A minibinder against the ribosomal protein bS18 acetyltransferase

The starting design was a 65-residue minibinder that laid its sheet across helices of the target, the [ribosomal protein bS18]-alanine N-acetyltransferase from Bacillota. All structures and binding effects described here are model predictions, and experiments might show otherwise.

Target sequence: MQMEDIPFICEIEQEAFTTPWTKGAFENELTNNQFAHYMIMDSGGEVAGYGGMWLIMEEAHVTNIAVRDSFRGRKLGERLMRELMKTAAFLGAIRMTLEVRASNYVAQNLYEKVGFRSVGVRRGYYTDNREDAVIMWADLPKRRKDSLGD

Starting binder sequence: QIEEGEELIEDFPPELYVDDDGNRYIERARLFYNKEKGQFRLVVVYQNIKTGEVFRLTLRAPAFQ

Co-folded model of the target and the binder:
Amino acid sequence: MQMEDIPFICEIEQEAFTTPWTKGAFENELTNNQFAHYMIMDSGGEVAGYGGMWLIMEEAHVTNIAVRDSFRGRKLGERLMRELMKTAAFLGAIRMTLEVRASNYVAQNLYEKVGFRSVGVRRGYYTDNREDAVIMWADLPKRRKDSLGD
Amino acid sequence: QIEEGEELIEDFPPELYVDDDGNRYIERARLFYNKEKGQFRLVVVYQNIKTGEVFRLTLRAPAFQ
Repeated sequence: MQMEDIPFICEIEQEAFTTPWTKGAFENELTNNQFAHYMIMDSGGEVAGYGGMWLIMEEAHVTNIAVRDSFRGRKLGERLMRELMKTAAFLGAIRMTLEVRASNYVAQNLYEKVGFRSVGVRRGYYTDNREDAVIMWADLPKRRKDSLGD
Repeated sequence: QIEEGEELIEDFPPELYVDDDGNRYIERARLFYNKEKGQFRLVVVYQNIKTGEVFRLTLRAPAFQ
């Protein structure tokens, strides 16, 4: 993520979430958060999606992941998530966690497909409607580091 | 593509990825490092073998710690 990406990321945030992060929040992540890692996906000169995480010790905590509406239906969400997981493992993480709305079965099914499992619930987590969050964890693959690093 | 002040520090072997619909992609990952900025840049490219369509994923991060 670079400063010039942030306007496009904010557009995607507004499409994807009822409580999107602000421009200032992303600017702060870029300039002041040493744990923040943001992956930008582009195609044909357009920003198609992004995925962010905080890498702390051996754990990666997904902050935001979204695909632009015009790029949906191409399985890019799965591709982006799998690559974020590979990148986290390359950077030394052994596991990844995320929170997802209890009603968001589409995202939960995607996360299960790529190796996440539900382990708990945070009640009333989302401030807009007090919806519960499902807490999910995945063990991370070490393929890239193991296959190339000898 | 390499950027000013960067050097290529890792060029991962190409891999074949096949999605659930049977689409085939060549995955190519490269890691670049800028010593003056203390930053690395990971670039992963997926190219569809049949259509030539390209998706590129880019991460930039401090090298440590």

The binder's fifth strand paired with a target strand, with backbone hydrogen bonds from Arg56 and Thr58 to target Asp42 and Ile40. The alternating binder side chains Phe55, Leu57 and Leu59 lay between that target strand and a neighboring helix, while salt bridges lined the margins.

The first mutant, Val44→Tyr, enlarged a fourth-strand residue resting on target Glu83. In the model, it appeared to leave the binder worse at binding. No reliable placement emerged, but a tyrosine ring may have been too bulky between sheet and helix.

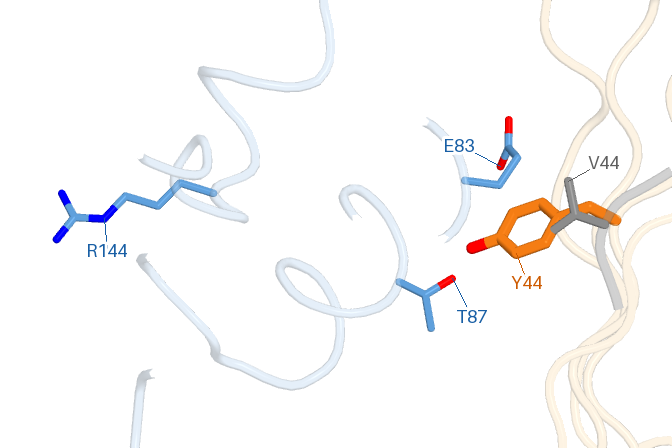
Val44→Tyr is shown with the old side chain in gray, the new one in orange, and target Glu83, Thr87 and Arg144 in blue. Each close-up shows one of several predicted models, with close polar atoms joined by dashes; the discussion ignores those that don't recur across predictions.

Leu42→Val shortened a side chain lying against target Thr87, and Arg60→Pro replaced one hydrogen-bonded to target Gln2. The pair was a large predicted regression from the starting design, and its position was uncertain. Proline may have distorted the pairing strand, although the shorter valine could also have contributed.

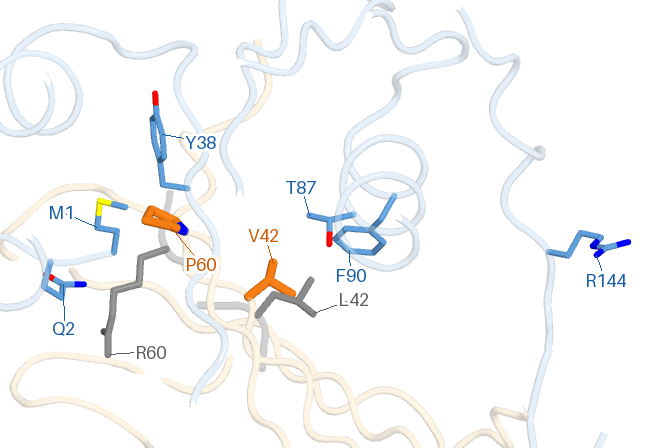
Leu42→Val and Arg60→Pro are shown with target Gln2, Tyr38, Thr87 and Phe90.

Glu15→Lys reversed a second-strand charge that had paired with target Arg143. The predicted effect was neutral. Lysine paired with target Asp150 instead, so one salt bridge probably stood in for another. Binder Leu42 also gained contact with target Leu148, while binder Val44 left target Glu83.

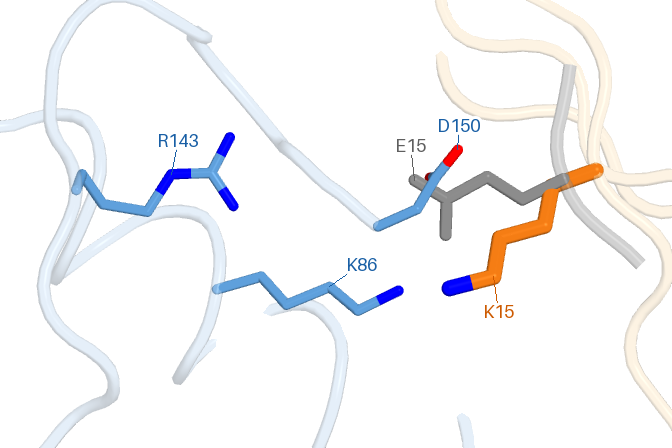
Glu15→Lys is shown with target Lys86, Arg143 and Asp150.

Glu15→Leu altered the same partner of target Arg143, alongside Arg56→Pro, where both backbone and side chain had engaged target Asp42. Once they were introduced, the computed interaction weakened sharply, with no dependable arrangement. Proline lacks the amide hydrogen used in strand pairing, making it the likelier cause.

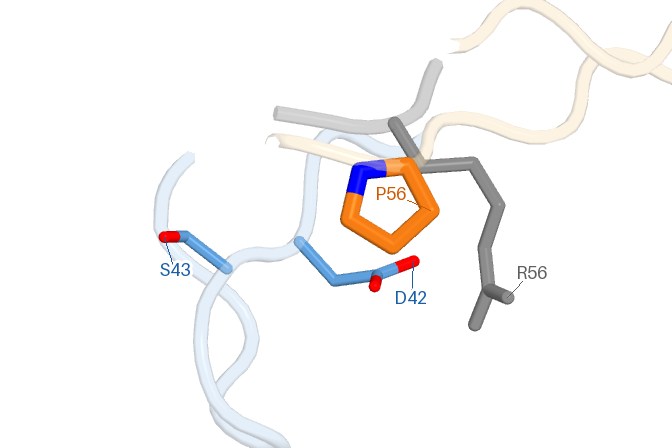
Arg56→Pro is overlaid on the earlier design's pose beside target Asp42 and Ser43.

Phe40→Met and Tyr46→Arg replaced two fourth-strand rings, the first touching target Leu91 and the second hydrogen-bonding to target Arg79 and Glu83. The main finding was a much weaker predicted interaction. The binder could not be placed with confidence; repulsion from target Arg79 and lost aromatic packing were both plausible causes.

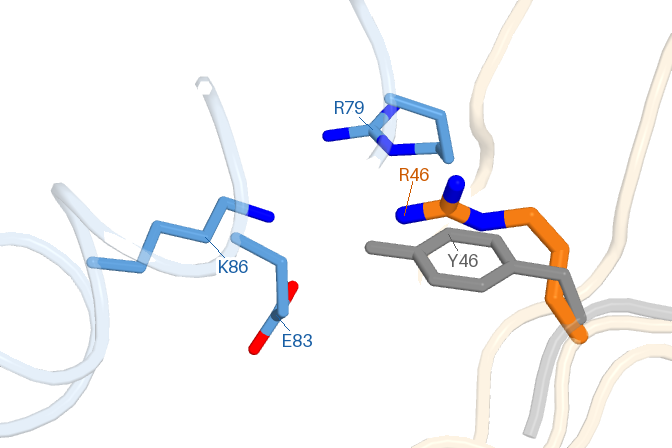
Tyr46→Arg is overlaid on the earlier design's pose beside target Arg79, Glu83 and Lys86.

Ala29→Ile enlarged a third-strand residue that grazed target Arg144, while Arg56→Tyr changed the partner of target Asp42. In the model, they appeared to leave the binder far worse at binding. Either bulky replacement might have crowded the interface, but there was no trustworthy geometry to explain the result.

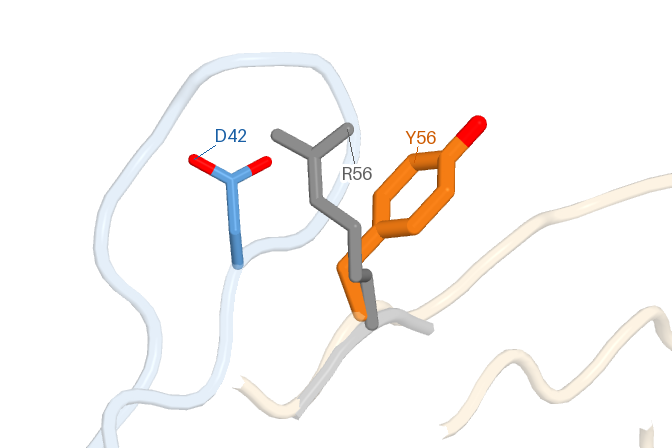
Arg56→Tyr is shown with target Asp42.

Ala61→Thr changed a loop residue just beyond the fifth strand that only brushed target His37. It was a large predicted improvement, and this mutant became the working design. Threonine settled against target His37 and Leu91, and binder Pro62 gained contacts with target Gln34 and His37. The small branched side chain probably filled a gap and seated the loop, extending the interface past the strand's end.

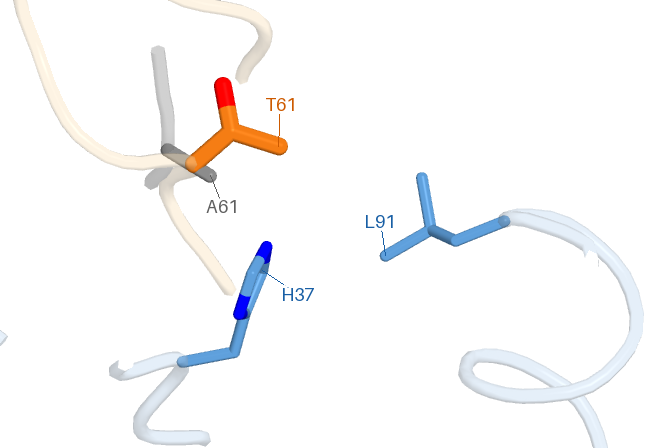
Ala61→Thr is shown with target His37 and Leu91.

Phe12→Trp enlarged a loop residue touching target Phe90 and Arg144, while Phe55→Leu removed a ring beside target Ser43 and Leu76. The prediction was favorable, and both entered the working design. Tryptophan met target Phe90 and Lys145, and leucine met target Met41, Leu76 and Arg79. Leucine may have fitted better between strand and helix, though neither mutation was tested alone.

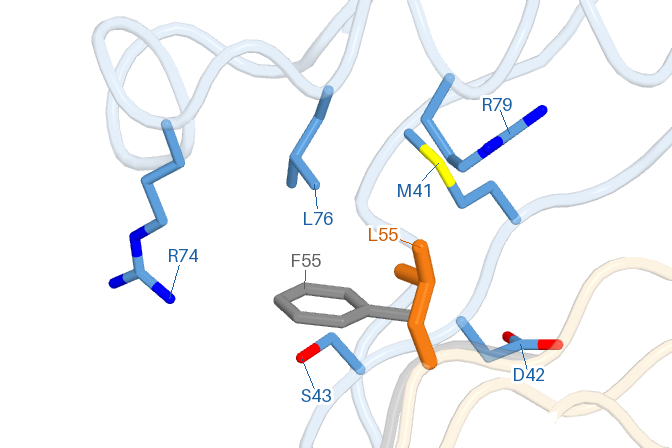
Phe55→Leu is shown with target Met41, Ser43, Leu76 and Arg79.

Leu55→His changed that new leucine, and Leu57→Lys changed its neighbor against target Met39, Met41, Leu80 and Glu83. With both in place, the modelled interaction weakened greatly. No convincing complex formed, probably because burying polar or charged groups among methionines and leucines costs them their contact with water.

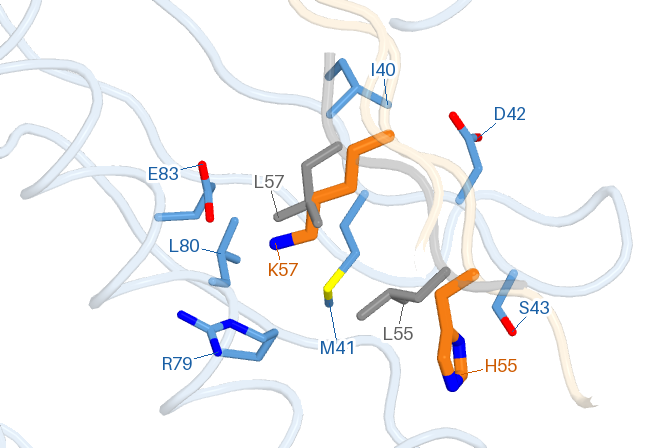
Leu55→His and Leu57→Lys are overlaid on the earlier design's pose near target Met41, Arg79, Leu80 and Glu83.

Tyr17→Leu replaced a ring that lay against and hydrogen-bonded to target Arg79. Its companion, Asp20→Tyr, removed a loop charge paired with target Lys113 but close to target Glu78. Together they left predicted binding essentially alone and were not kept. Leucine scarcely reached Arg79, while tyrosine leaned on Lys113; new packing and relief of repulsion may have offset the losses.

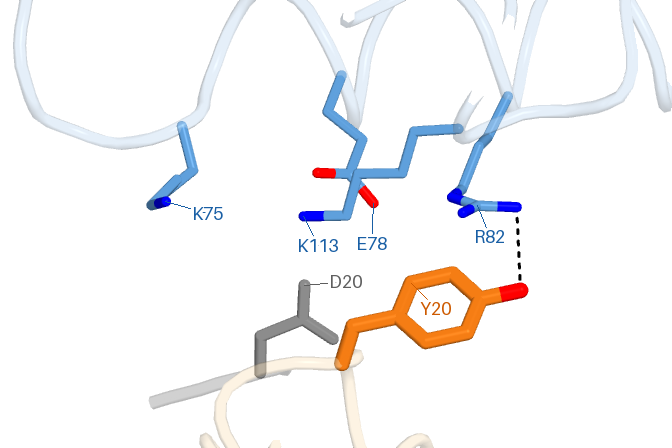
Asp20→Tyr is shown with target Lys75, Glu78, Arg82 and Lys113.

Leu31→Asp altered a third-strand contact with target Phe90, and Arg60→Ser shortened the partner of target Gln2. In the model, the binder appeared far worse at binding. Aspartate held no lasting contact, serine only skimmed the target, and the binder shifted, losing its salt bridges to target Lys75 and Lys113. A carboxylate probably suited the aromatic surface poorly, though the lost hydrogen bond may also have mattered.

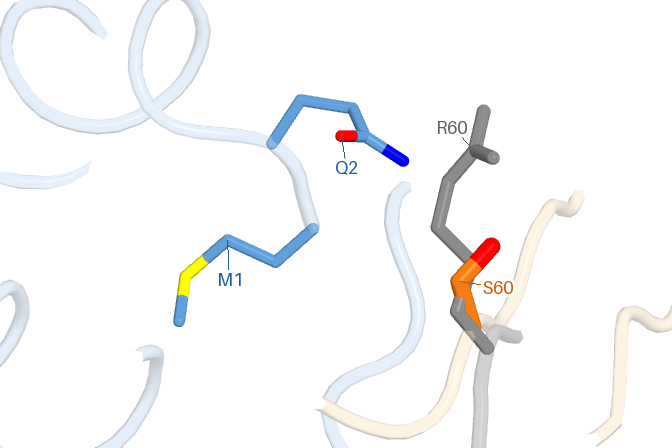
Arg60→Ser is shown with target Met1 and Gln2.

Glu27→Phe removed a charge paired with target Lys86 and near target Glu83, while Arg56→Leu changed the residue opposite target Asp42. The prediction showed no real change from the working design, and neither was retained. Phenylalanine reached target Leu148 and Gly149, and leucine preserved the backbone bond to Asp42. This suggested that strand pairing mattered more than charge at binder position 56.

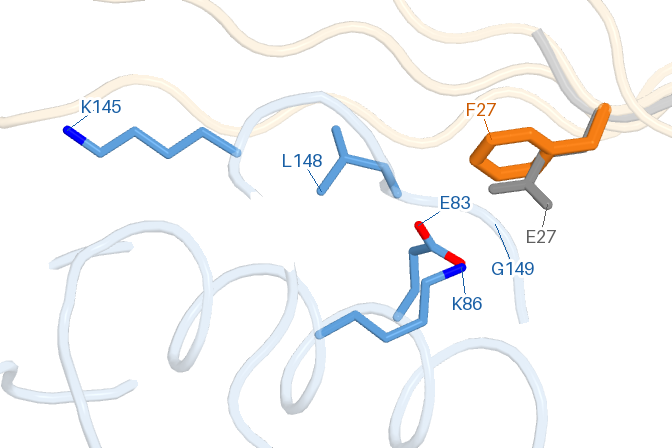
Glu27→Phe is shown with target Glu83, Lys86, Leu148 and Gly149.

Gln39→Ile changed a fourth-strand residue with no persistent target contact. The computed effect was strongly unfavorable. Isoleucine made no such contact either, but binder Pro62 left target Gln34 and His37, and binder Thr61 exchanged its packing against His37 for a hydrogen bond. An indirect disturbance of the loop was possible, although the contacts did not fully explain so large a loss.

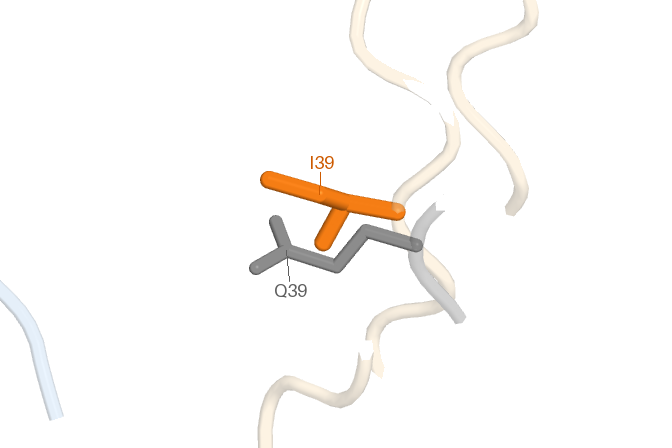
Gln39→Ile is shown with no target residue near enough to draw.

Leu42→Asn put a polar group where leucine had touched target Thr87, and Ala63→Leu changed a loop residue with a backbone hydrogen bond to target Gln34. Once both were introduced, the predicted interaction weakened. Asparagine hydrogen-bonded to Thr87, while the new leucine found no stable partner. The added bond apparently did not repay the lost packing and loop contact.

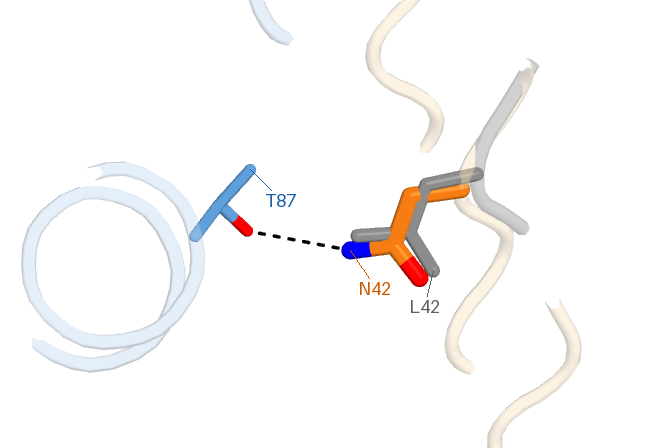
Leu42→Asn is shown with target Thr87.

Arg24→Glu reversed a charge with no regular target partner, while Leu57→Phe enlarged the residue against target Met39, Met41, Leu80 and Glu83. The main result was a stronger predicted interaction, and both joined the working design. Phenylalanine kept those neighbors and added target Arg79, which binder Tyr46 ceased to lie against. Glutamate stayed unengaged, so fuller packing seemed the likelier explanation, though a longer-range charge effect remained possible.

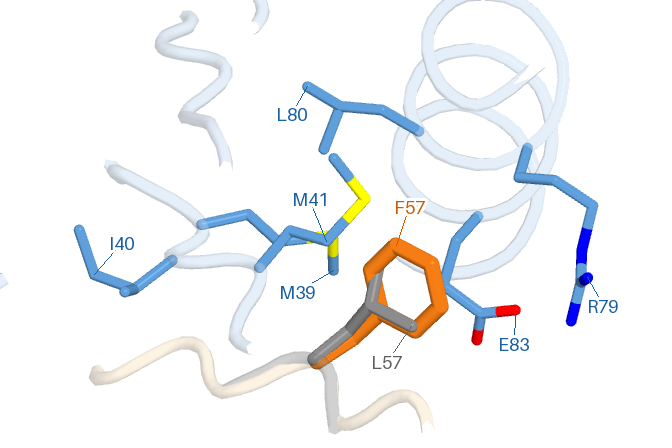
Leu57→Phe is shown with target Met39, Met41, Arg79, Leu80 and Glu83.

Asp21→Trp replaced a loop residue salt-bridged to target Lys75, and Phe57→Leu removed the ring just installed. In the model, the pair appeared to make binding worse. Tryptophan rested on Lys75, and leucine fell short of target Arg79. This agreed with a preference for phenylalanine, but the missing salt bridge could also have been responsible.

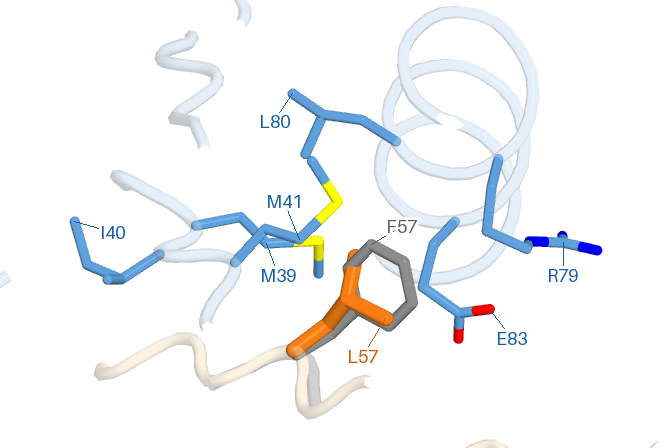
Phe57→Leu is shown with target Met39, Met41, Arg79, Leu80 and Glu83.

Asp20→Glu lengthened the partner of target Lys113, and Leu59→Tyr enlarged a residue nestled against target His37, Tyr38, Met39 and Thr87. This was a predicted step back from the working design. Glutamate added a salt bridge to target Lys75. Tyrosine hydrogen-bonded to His37 and reached target Leu91 but left Tyr38 and Met39, while binder Leu31 and Leu42 lost their hold on the target helix. The ring may have wedged the surfaces apart.

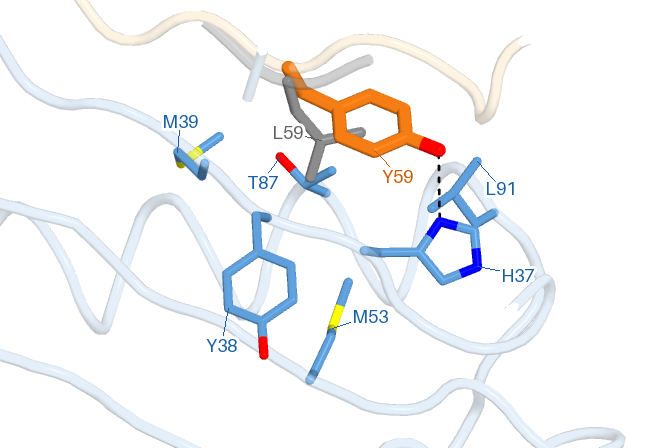
Leu59→Tyr is shown with target His37, Tyr38, Met39, Thr87 and Leu91.

Glu10→Gln and Ala63→Gln changed a first-strand residue and a loop residue, neither in steady contact with the target in the working design. They had no appreciable predicted effect and were not kept. Neither glutamine engaged the target, presumably because both faced solvent.

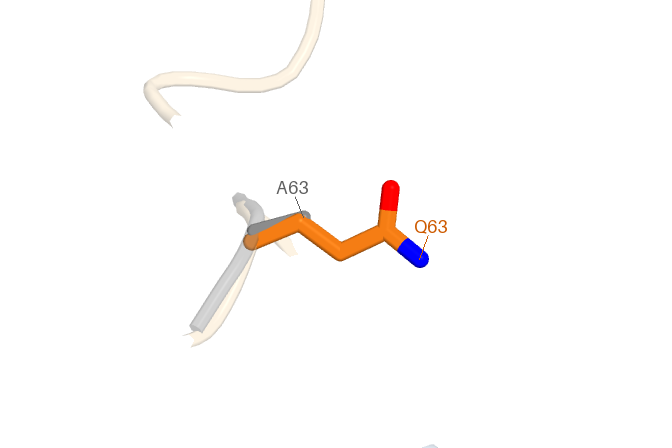
Ala63→Gln is shown with no target residue near enough to draw.

Leu59→Ile moved the branch point of the side chain against target His37, Tyr38, Met39 and Thr87. Once it was introduced, the computed interaction persisted almost unaltered, and leucine was retained. Isoleucine touched the same residues, suggesting that size and nonpolar character mattered more than branching.

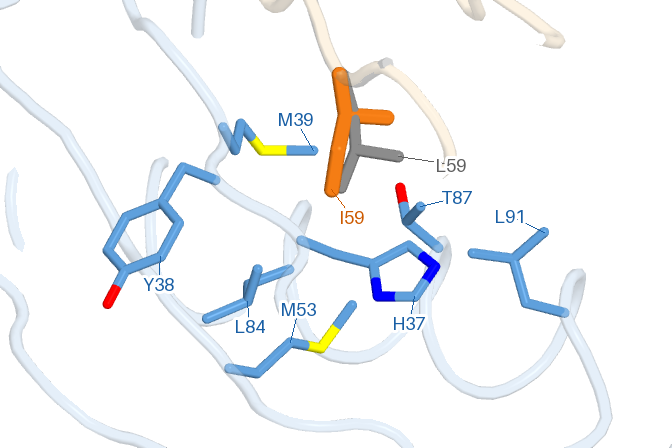
Leu59→Ile is shown with target His37, Tyr38, Met39 and Thr87.

The best design carried Phe12→Trp, Arg24→Glu, Phe55→Leu, Leu57→Phe and Ala61→Thr. It had a confidently modelled interface and was predicted to bind far better than the start.

Final binder sequence: QIEEGEELIEDWPPELYVDDDGNEYIERARLFYNKEKGQFRLVVVYQNIKTGEVLRFTLRTPAFQ

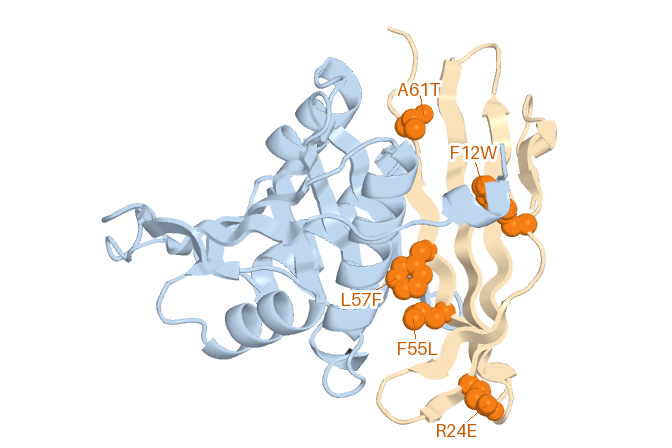
The final complex is shown with the target in pale blue, the binder in pale orange, and side chains that differ from the start as orange spheres.

The predictions favored a binder strand paired with target Ile40 and Asp42 and bearing a nonpolar row: leucine at binder position 55, phenylalanine at 57, and leucine or isoleucine at 59. Threonine at 61, beside target His37, gave the only gain traced to a single mutation. Around this row, the best design placed Trp12 and Leu31 on target Phe90, Leu42 on target Thr87, and compact Val44 and hydrogen-bonding Tyr46 on target Glu83, with Arg60 reaching target Gln2. Charges at binder positions 15, 20, 27 and 56 appeared more negotiable.

The predictions disfavored tyrosine at binder position 44 and isoleucine at 39, even though the latter lay outside the interface. With less certainty, because the mutations came in pairs, they also argued against proline in the pairing strand, tyrosine at 56 or 59, arginine at 46, and polar or charged replacements at 31, 42, 55 and 57.